A binder for this site faces a mixed chemical problem: helices offer mostly small and polar side chains, while neighboring loops intersperse charged residues with hydrophobic ones. It has to pack against both without stranding a polar group. The target is a DUF2267 domain-containing protein from Streptomyces, and the binder is a nanobody. Every structure and outcome here is computed, with no binding measurements behind it.

Target sequence: MTWHALVQQIRTAGRYDSDAEAERVLRAVLTVLGGHVIGDERCELARRLPAEAGVLLAAQVPVTEPVTAPGFVGRVASALAPLTPAEARWATSTVLTVVADHVGEDLTQRILAGLPRGYALLFGRVELAPAAPGRHLAPAA

Starting nanobody: QVQLVESGGGLVQPGRSLRLSCAASGYRYRFHYMAWYRQAPGKQRELVASIHVFGPPYYADSVKGRFTISRDNGKNTVYLQMNSLKPEDTAVYYCNVGVTKYWGQGTQVTVSS

Numbering is sequential along each chain, rather than by an antibody scheme. Mutations are always in the binder, and each variant is compared with the working design, the best one so far.

## Variant 1: Arg30→Lys

Arg30→Lys, in CDR1, is expected to leave affinity about the same. Both residues are positive, and both form a backbone hydrogen bond with target Val126. Packing simply moves from target Leu128 to Val126, apparently an even trade. The starting design stays.

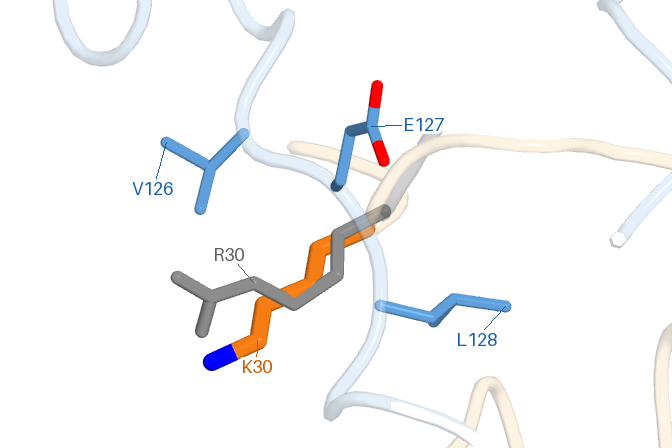
Arg30→Lys near target Val126, Glu127 and Leu128, with the old side chain gray, the new one orange and target residues blue. The close-ups each come from a single predicted structure, whose polar contacts are dashed; some don't hold up in repeat predictions, and the text doesn't count them.

## Variant 2: Ser50→Asp

Ser50→Asp, in CDR2, is expected to enhance affinity. Serine has no stable partner, whereas aspartate forms a salt bridge and a backbone hydrogen bond with target Arg15. Binder Pro56 and Thr100 also gain hydrogen bonds, to target Arg15 and Gln9 respectively. Pairing the arginine's charge probably drives the gain, and this becomes the working design.

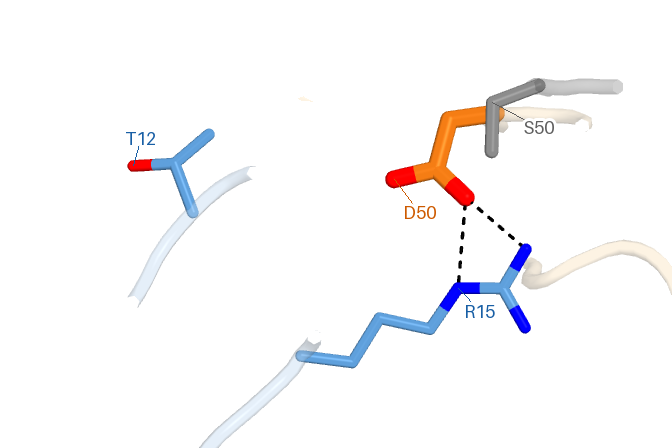
Ser50→Asp near target Thr12 and Arg15.

## Variant 3: Phe54→Ile and Tyr58→Ile

Together, the CDR2 mutations Phe54→Ile and Tyr58→Ile are expected to reduce affinity sharply. Phe54 normally rests against target Arg89, Trp90 and Ser93, and Tyr58 against target Arg15, but this variant cannot be placed reliably. Branched side chains may be poor substitutes for flat rings, though either mutation could be responsible. Both are dropped.

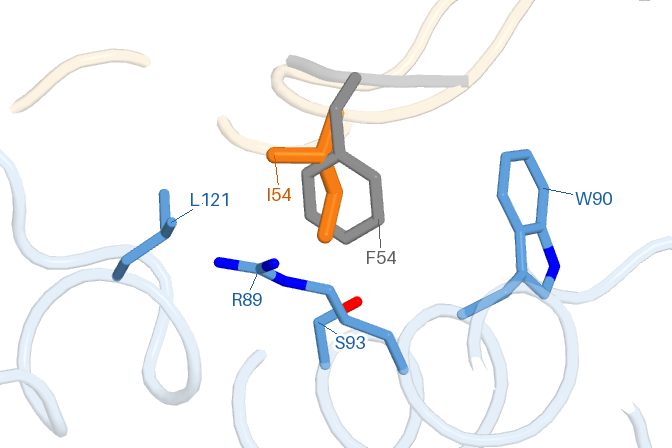
Phe54→Ile near target Arg89, Trp90, Ser93 and Leu121.

## Variant 4: Val99→Trp

In CDR3, Val99→Trp is expected to reduce affinity. Valine touches target Gln9 and Ala13; tryptophan keeps only Ala13. Binder Thr100 and Lys101 also lose their hydrogen bonds to target Gln9 and the target Asp101 backbone, suggesting that the bulky ring disturbs the loop. Valine stays.

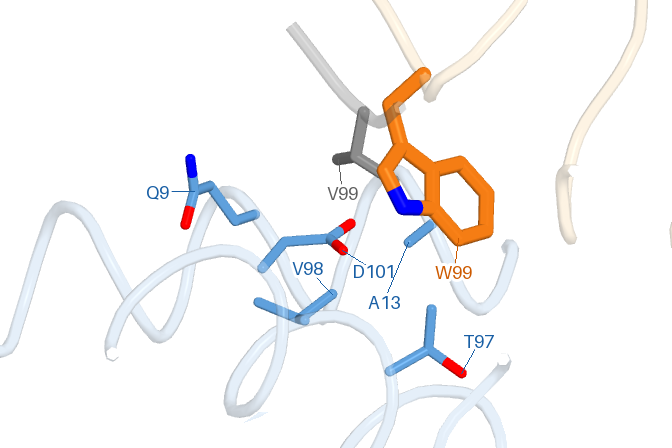
Val99→Trp near target Gln9, Ala13, Thr97, Val98 and Asp101.

## Variant 5: Arg28→Lys and Tyr29→Gln

Little change in affinity is expected from Arg28→Lys with Tyr29→Gln, both in CDR1. The pose shifts. Position 28 loses its backbone hydrogen bond with target Leu128, and position 29 leaves target Gln109 and residues 125–127 to pack on Glu105. Binder Tyr27 and Arg30 also lose their hydrogen bonds. New bonds from binder His32 to target Asp101 and the Phe123 backbone may compensate. Neither mutation is kept.

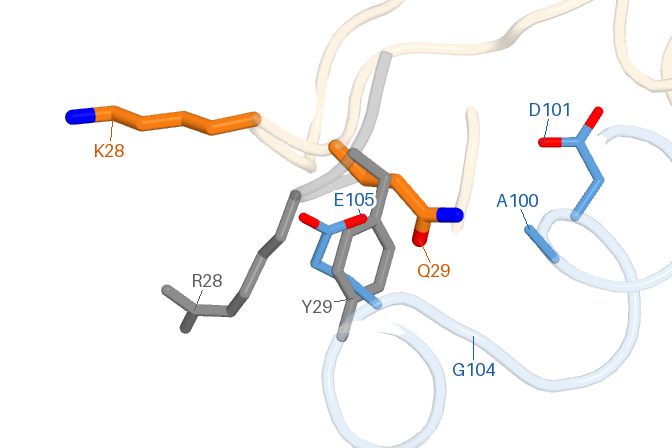
Tyr29→Gln and Arg28→Lys near target Ala100, Asp101, Gly104 and Glu105, with the old binder overlaid on the new pose.

## Variant 6: Tyr29→Phe and Asp50→Ser

Combining Tyr29→Phe with Asp50→Ser is expected to reduce affinity greatly. Phenylalanine still covers target residues 125–127 but lacks the hydroxyl that bonds to target Gln109. Serine only grazes target Arg15, giving up the salt bridge. Variant 2 suggests that losing aspartate explains part of the drop; phenylalanine's share is unknown. Both are discarded.

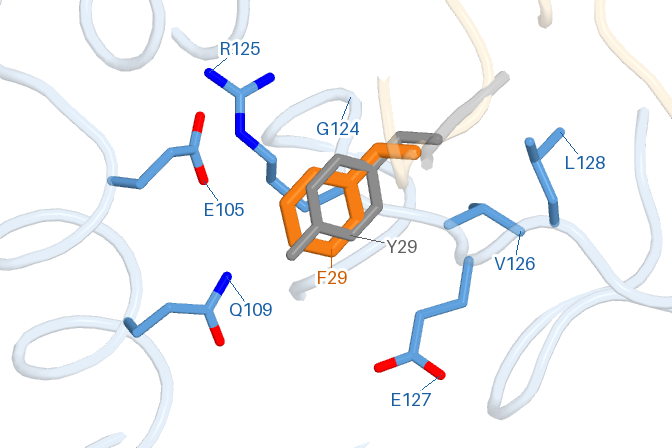
Tyr29→Phe near target Glu105, Gln109 and residues 124–128.

## Variant 7: Gly26→Ile

A large reduction in affinity is expected from Gly26→Ile in CDR1. Glycine hardly reaches target Ala141, so its contacts do not explain why the variant lacks a dependable pose. The loop may need a backbone shape that glycine allows and isoleucine resists. Glycine remains.

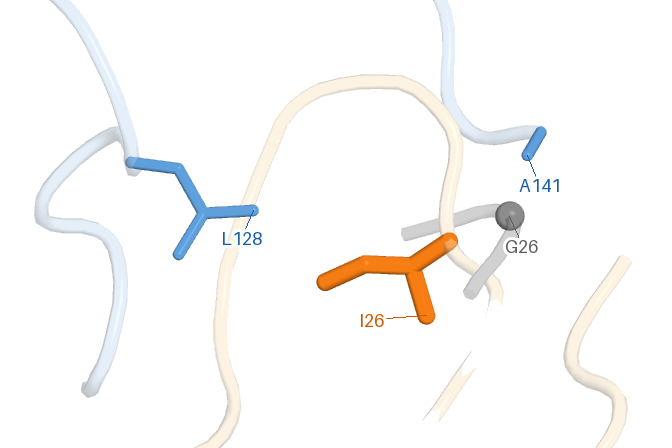
Gly26→Ile near target Leu128 and Ala141, with the variant overlaid on the earlier design's pose.

## Variant 8: His32→Tyr and Lys101→Ser

His32→Tyr in CDR1, paired with Lys101→Ser in CDR3, is expected to leave affinity essentially unchanged. Histidine touches only target Thr97; tyrosine adds target Ser93 and Thr94, hydrogen bonding to the latter. Serine, however, loses lysine's bond to the target Asp101 backbone. A gain and a loss may cancel, and the pair is set aside.

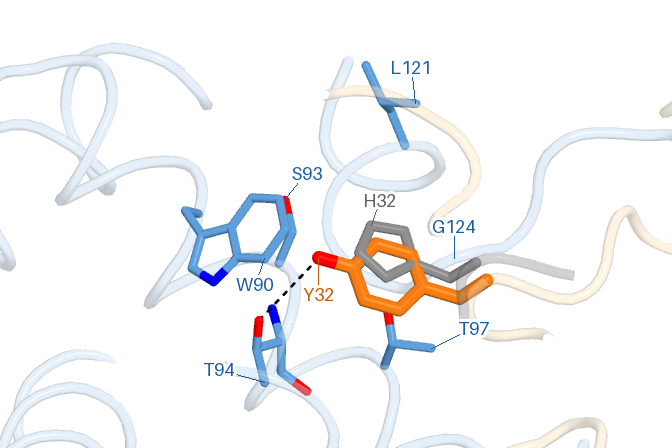
His32→Tyr near target Trp90, Ser93, Thr94 and Thr97.

## Variant 9: Tyr29→His

On its own, Tyr29→His is expected to reduce affinity. The smaller ring keeps target Arg125 but loses Val126, Glu127 and the hydrogen bond to Gln109. Tyrosine's reach seems useful in this pose, and unlike in variant 5, no new hydrogen bonds offset the loss. Tyrosine stays.

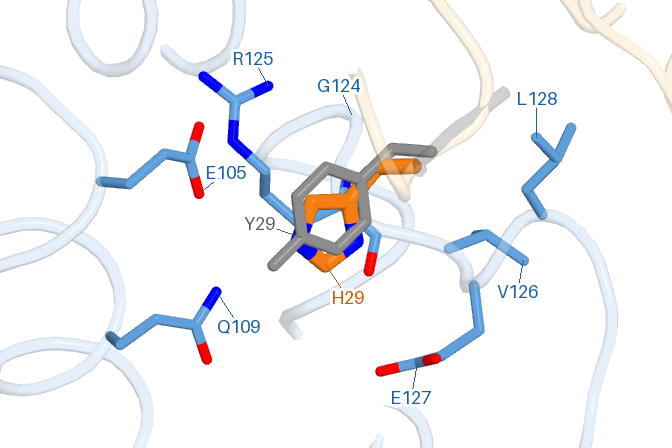
Tyr29→His near target Glu105, Gln109 and residues 124–128.

## Variant 10: Asp50→Arg

Asp50→Arg is expected to reduce affinity severely. No credible bound arrangement emerges. A long, positive side chain replaces the salt-bridge partner of target Arg15, so repulsion and crowding are likely causes. Aspartate is retained.

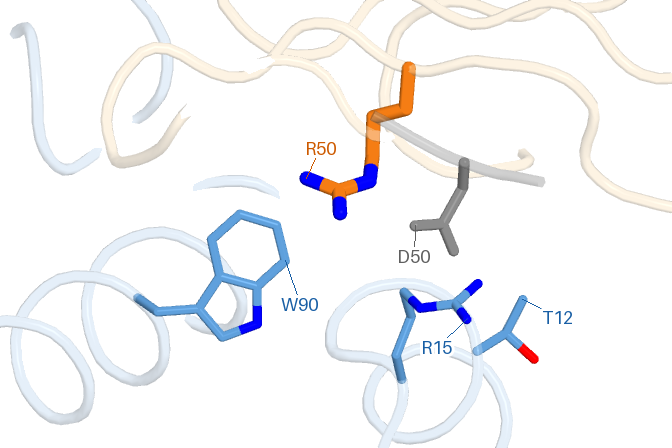
Asp50→Arg near target Thr12, Arg15 and Trp90.

## Variant 11: Arg30→Lys

Tried again, now alongside Asp50, Arg30→Lys is expected to enhance affinity. Arginine here packs only against target Val126, while lysine reaches both Val126 and Leu128 and keeps the backbone hydrogen bond. In variant 1 it merely swapped one partner for the other, so the benefit appears to depend on context. Lys30 joins the working design.

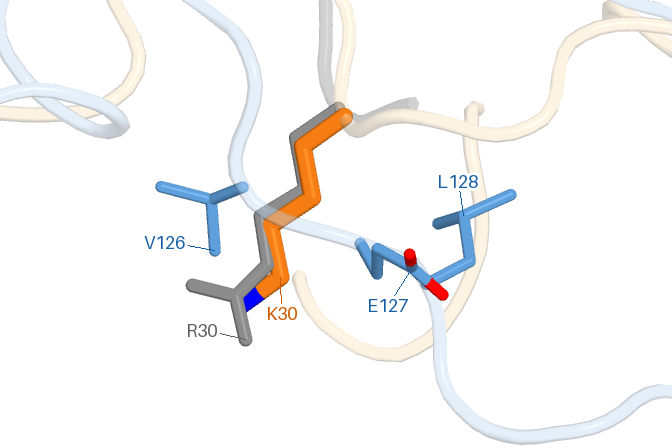
Arg30→Lys near target Val126, Glu127 and Leu128.

## Variant 12: Arg28→Tyr

With Arg28→Tyr, a steep reduction in affinity is expected. Arginine makes a salt bridge with target Glu127 and a backbone hydrogen bond with target Leu128; with tyrosine the pose is uncertain. Lysine was tolerated in variant 5, so lost charge or an awkward ring may be the cause. Arginine stays.

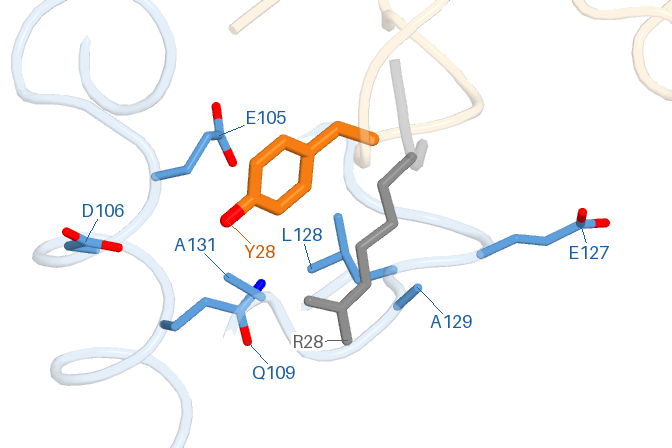
Arg28→Tyr near target Glu105, Asp106, Gln109, Glu127 and Leu128.

## Variant 13: Lys30→Phe and Tyr102→Phe

Lys30→Phe plus the CDR3 mutation Tyr102→Phe is expected to reduce affinity substantially. Phe30 keeps all of lysine's contacts with target Val126 and Leu128, and position 102 has no lasting partner either way. Binder Thr100 loses its bond to target Gln9, but the contacts hardly explain so large a drop. Neither mutation is adopted.

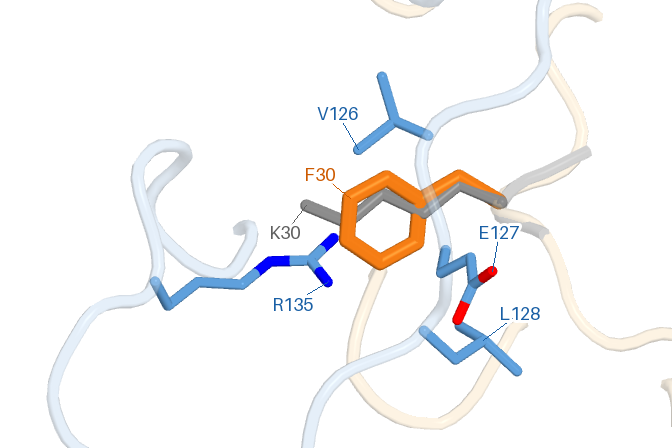
Lys30→Phe near target Val126, Glu127, Leu128 and Arg135.

## Variant 14: Tyr27→Asn

The CDR1 mutation Tyr27→Asn is expected to reduce affinity drastically. Tyrosine hydrogen bonds to target Arg125, while the asparagine variant has no well-defined pose. Variant 5 lost that bond at little net cost, so the ring may also support the loop's shape. Tyrosine is kept.

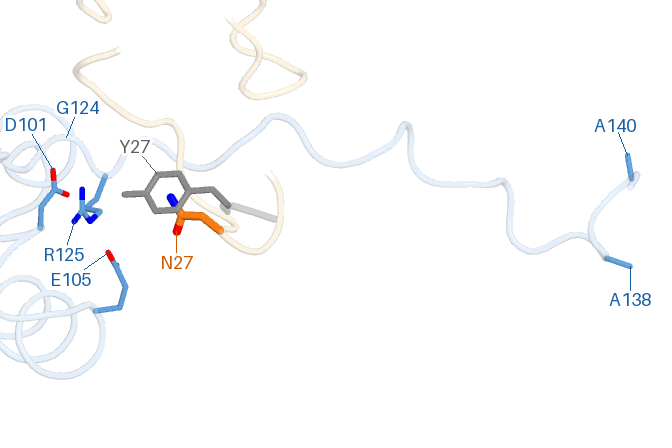
Tyr27→Asn near target Asp101, Glu105, Gly124 and Arg125.

## Variant 15: Tyr58→Phe

No appreciable change in affinity is expected for Tyr58→Phe. Both rings lie against target Arg15, as aromatic faces often do with arginine, so the hydroxyl seems dispensable. The working design keeps tyrosine.

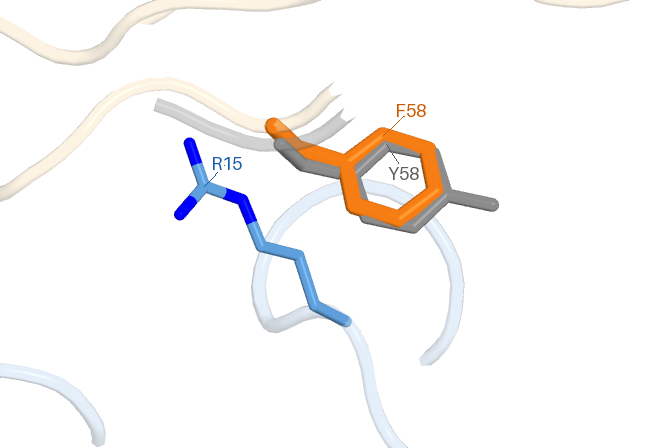
Tyr58→Phe beside target Arg15.

## Variant 16: His32→Thr

His32→Thr is expected to reduce affinity. Threonine still touches target Thr97, but binder Lys30 loses its packing against target Val126. The smaller side chain may fill the space less well and let CDR1 slip. The mutation is dropped.

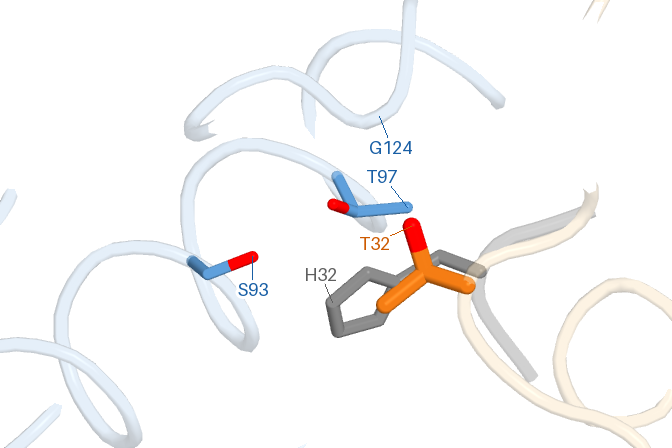
His32→Thr near target Ser93, Thr97 and Gly124.

## Variant 17: His32→Tyr and Tyr58→Trp

His32→Tyr with Tyr58→Trp is expected to enhance affinity. Tyr32 again spans target Ser93, Thr94 and Thr97 and hydrogen bonds to Thr94, this time with binder Lys101 intact. Trp58 offers target Arg15 a broader ring, and binder His52 gains a hydrogen bond to that arginine. Neither mutation was tested alone, so the credit belongs to the pair. Both are carried forward.

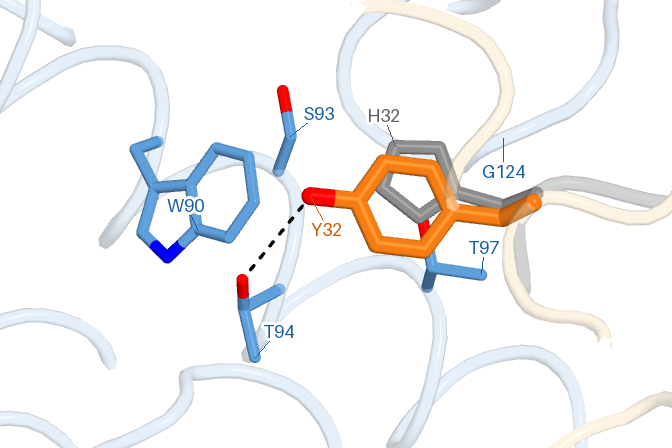
His32→Tyr near target Trp90, Ser93, Thr94, Thr97 and Gly124.

## What the predictions favor

The best design overall is variant 17, carrying Arg30→Lys, His32→Tyr, Ser50→Asp and Tyr58→Trp. Its interface is modelled with confidence, and its expected affinity is far higher than the starting nanobody's.

Final nanobody: QVQLVESGGGLVQPGRSLRLSCAASGYRYKFYYMAWYRQAPGKQRELVADIHVFGPPWYADSVKGRFTISRDNGKNTVYLQMNSLKPEDTAVYYCNVGVTKYWGQGTQVTVSS

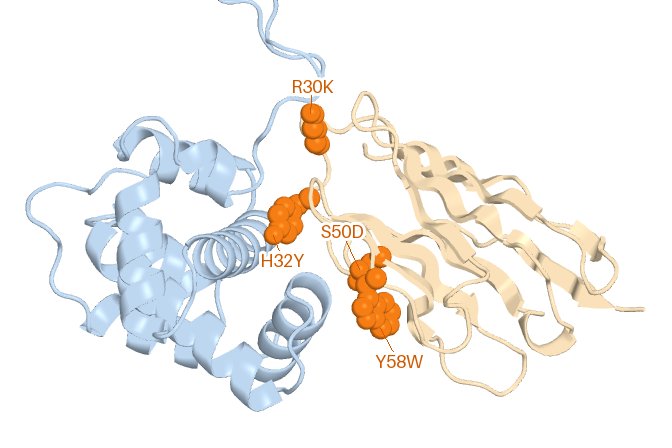
The final complex, with the target pale blue, the binder pale orange and side chains that differ from the start as orange spheres.

Around target Arg15, the predictions favor a negative charge at binder position 50 and an aromatic ring at 58. Along the helices, the best design places Tyr32 across target Thr94 and Thr97, Phe54 and His52 against target Trp90, and a compact Val99 against target Gln9 and Ala13, with Thr100 and Lys101 supplying hydrogen bonds.

At the target loop from Arg125 to Leu128, the predictions favor tyrosines at binder positions 27 and 29, arginine at 28 facing target Glu127, and lysine at 30, with backbone hydrogen bonds from 28 and 30.

They disfavor positive charge at binder position 50, a bulky replacement for Gly26 or Val99, a ring at 28, a smaller side chain alone at 27, 29 or 32, and replacing both rings at 54 and 58 with branched side chains.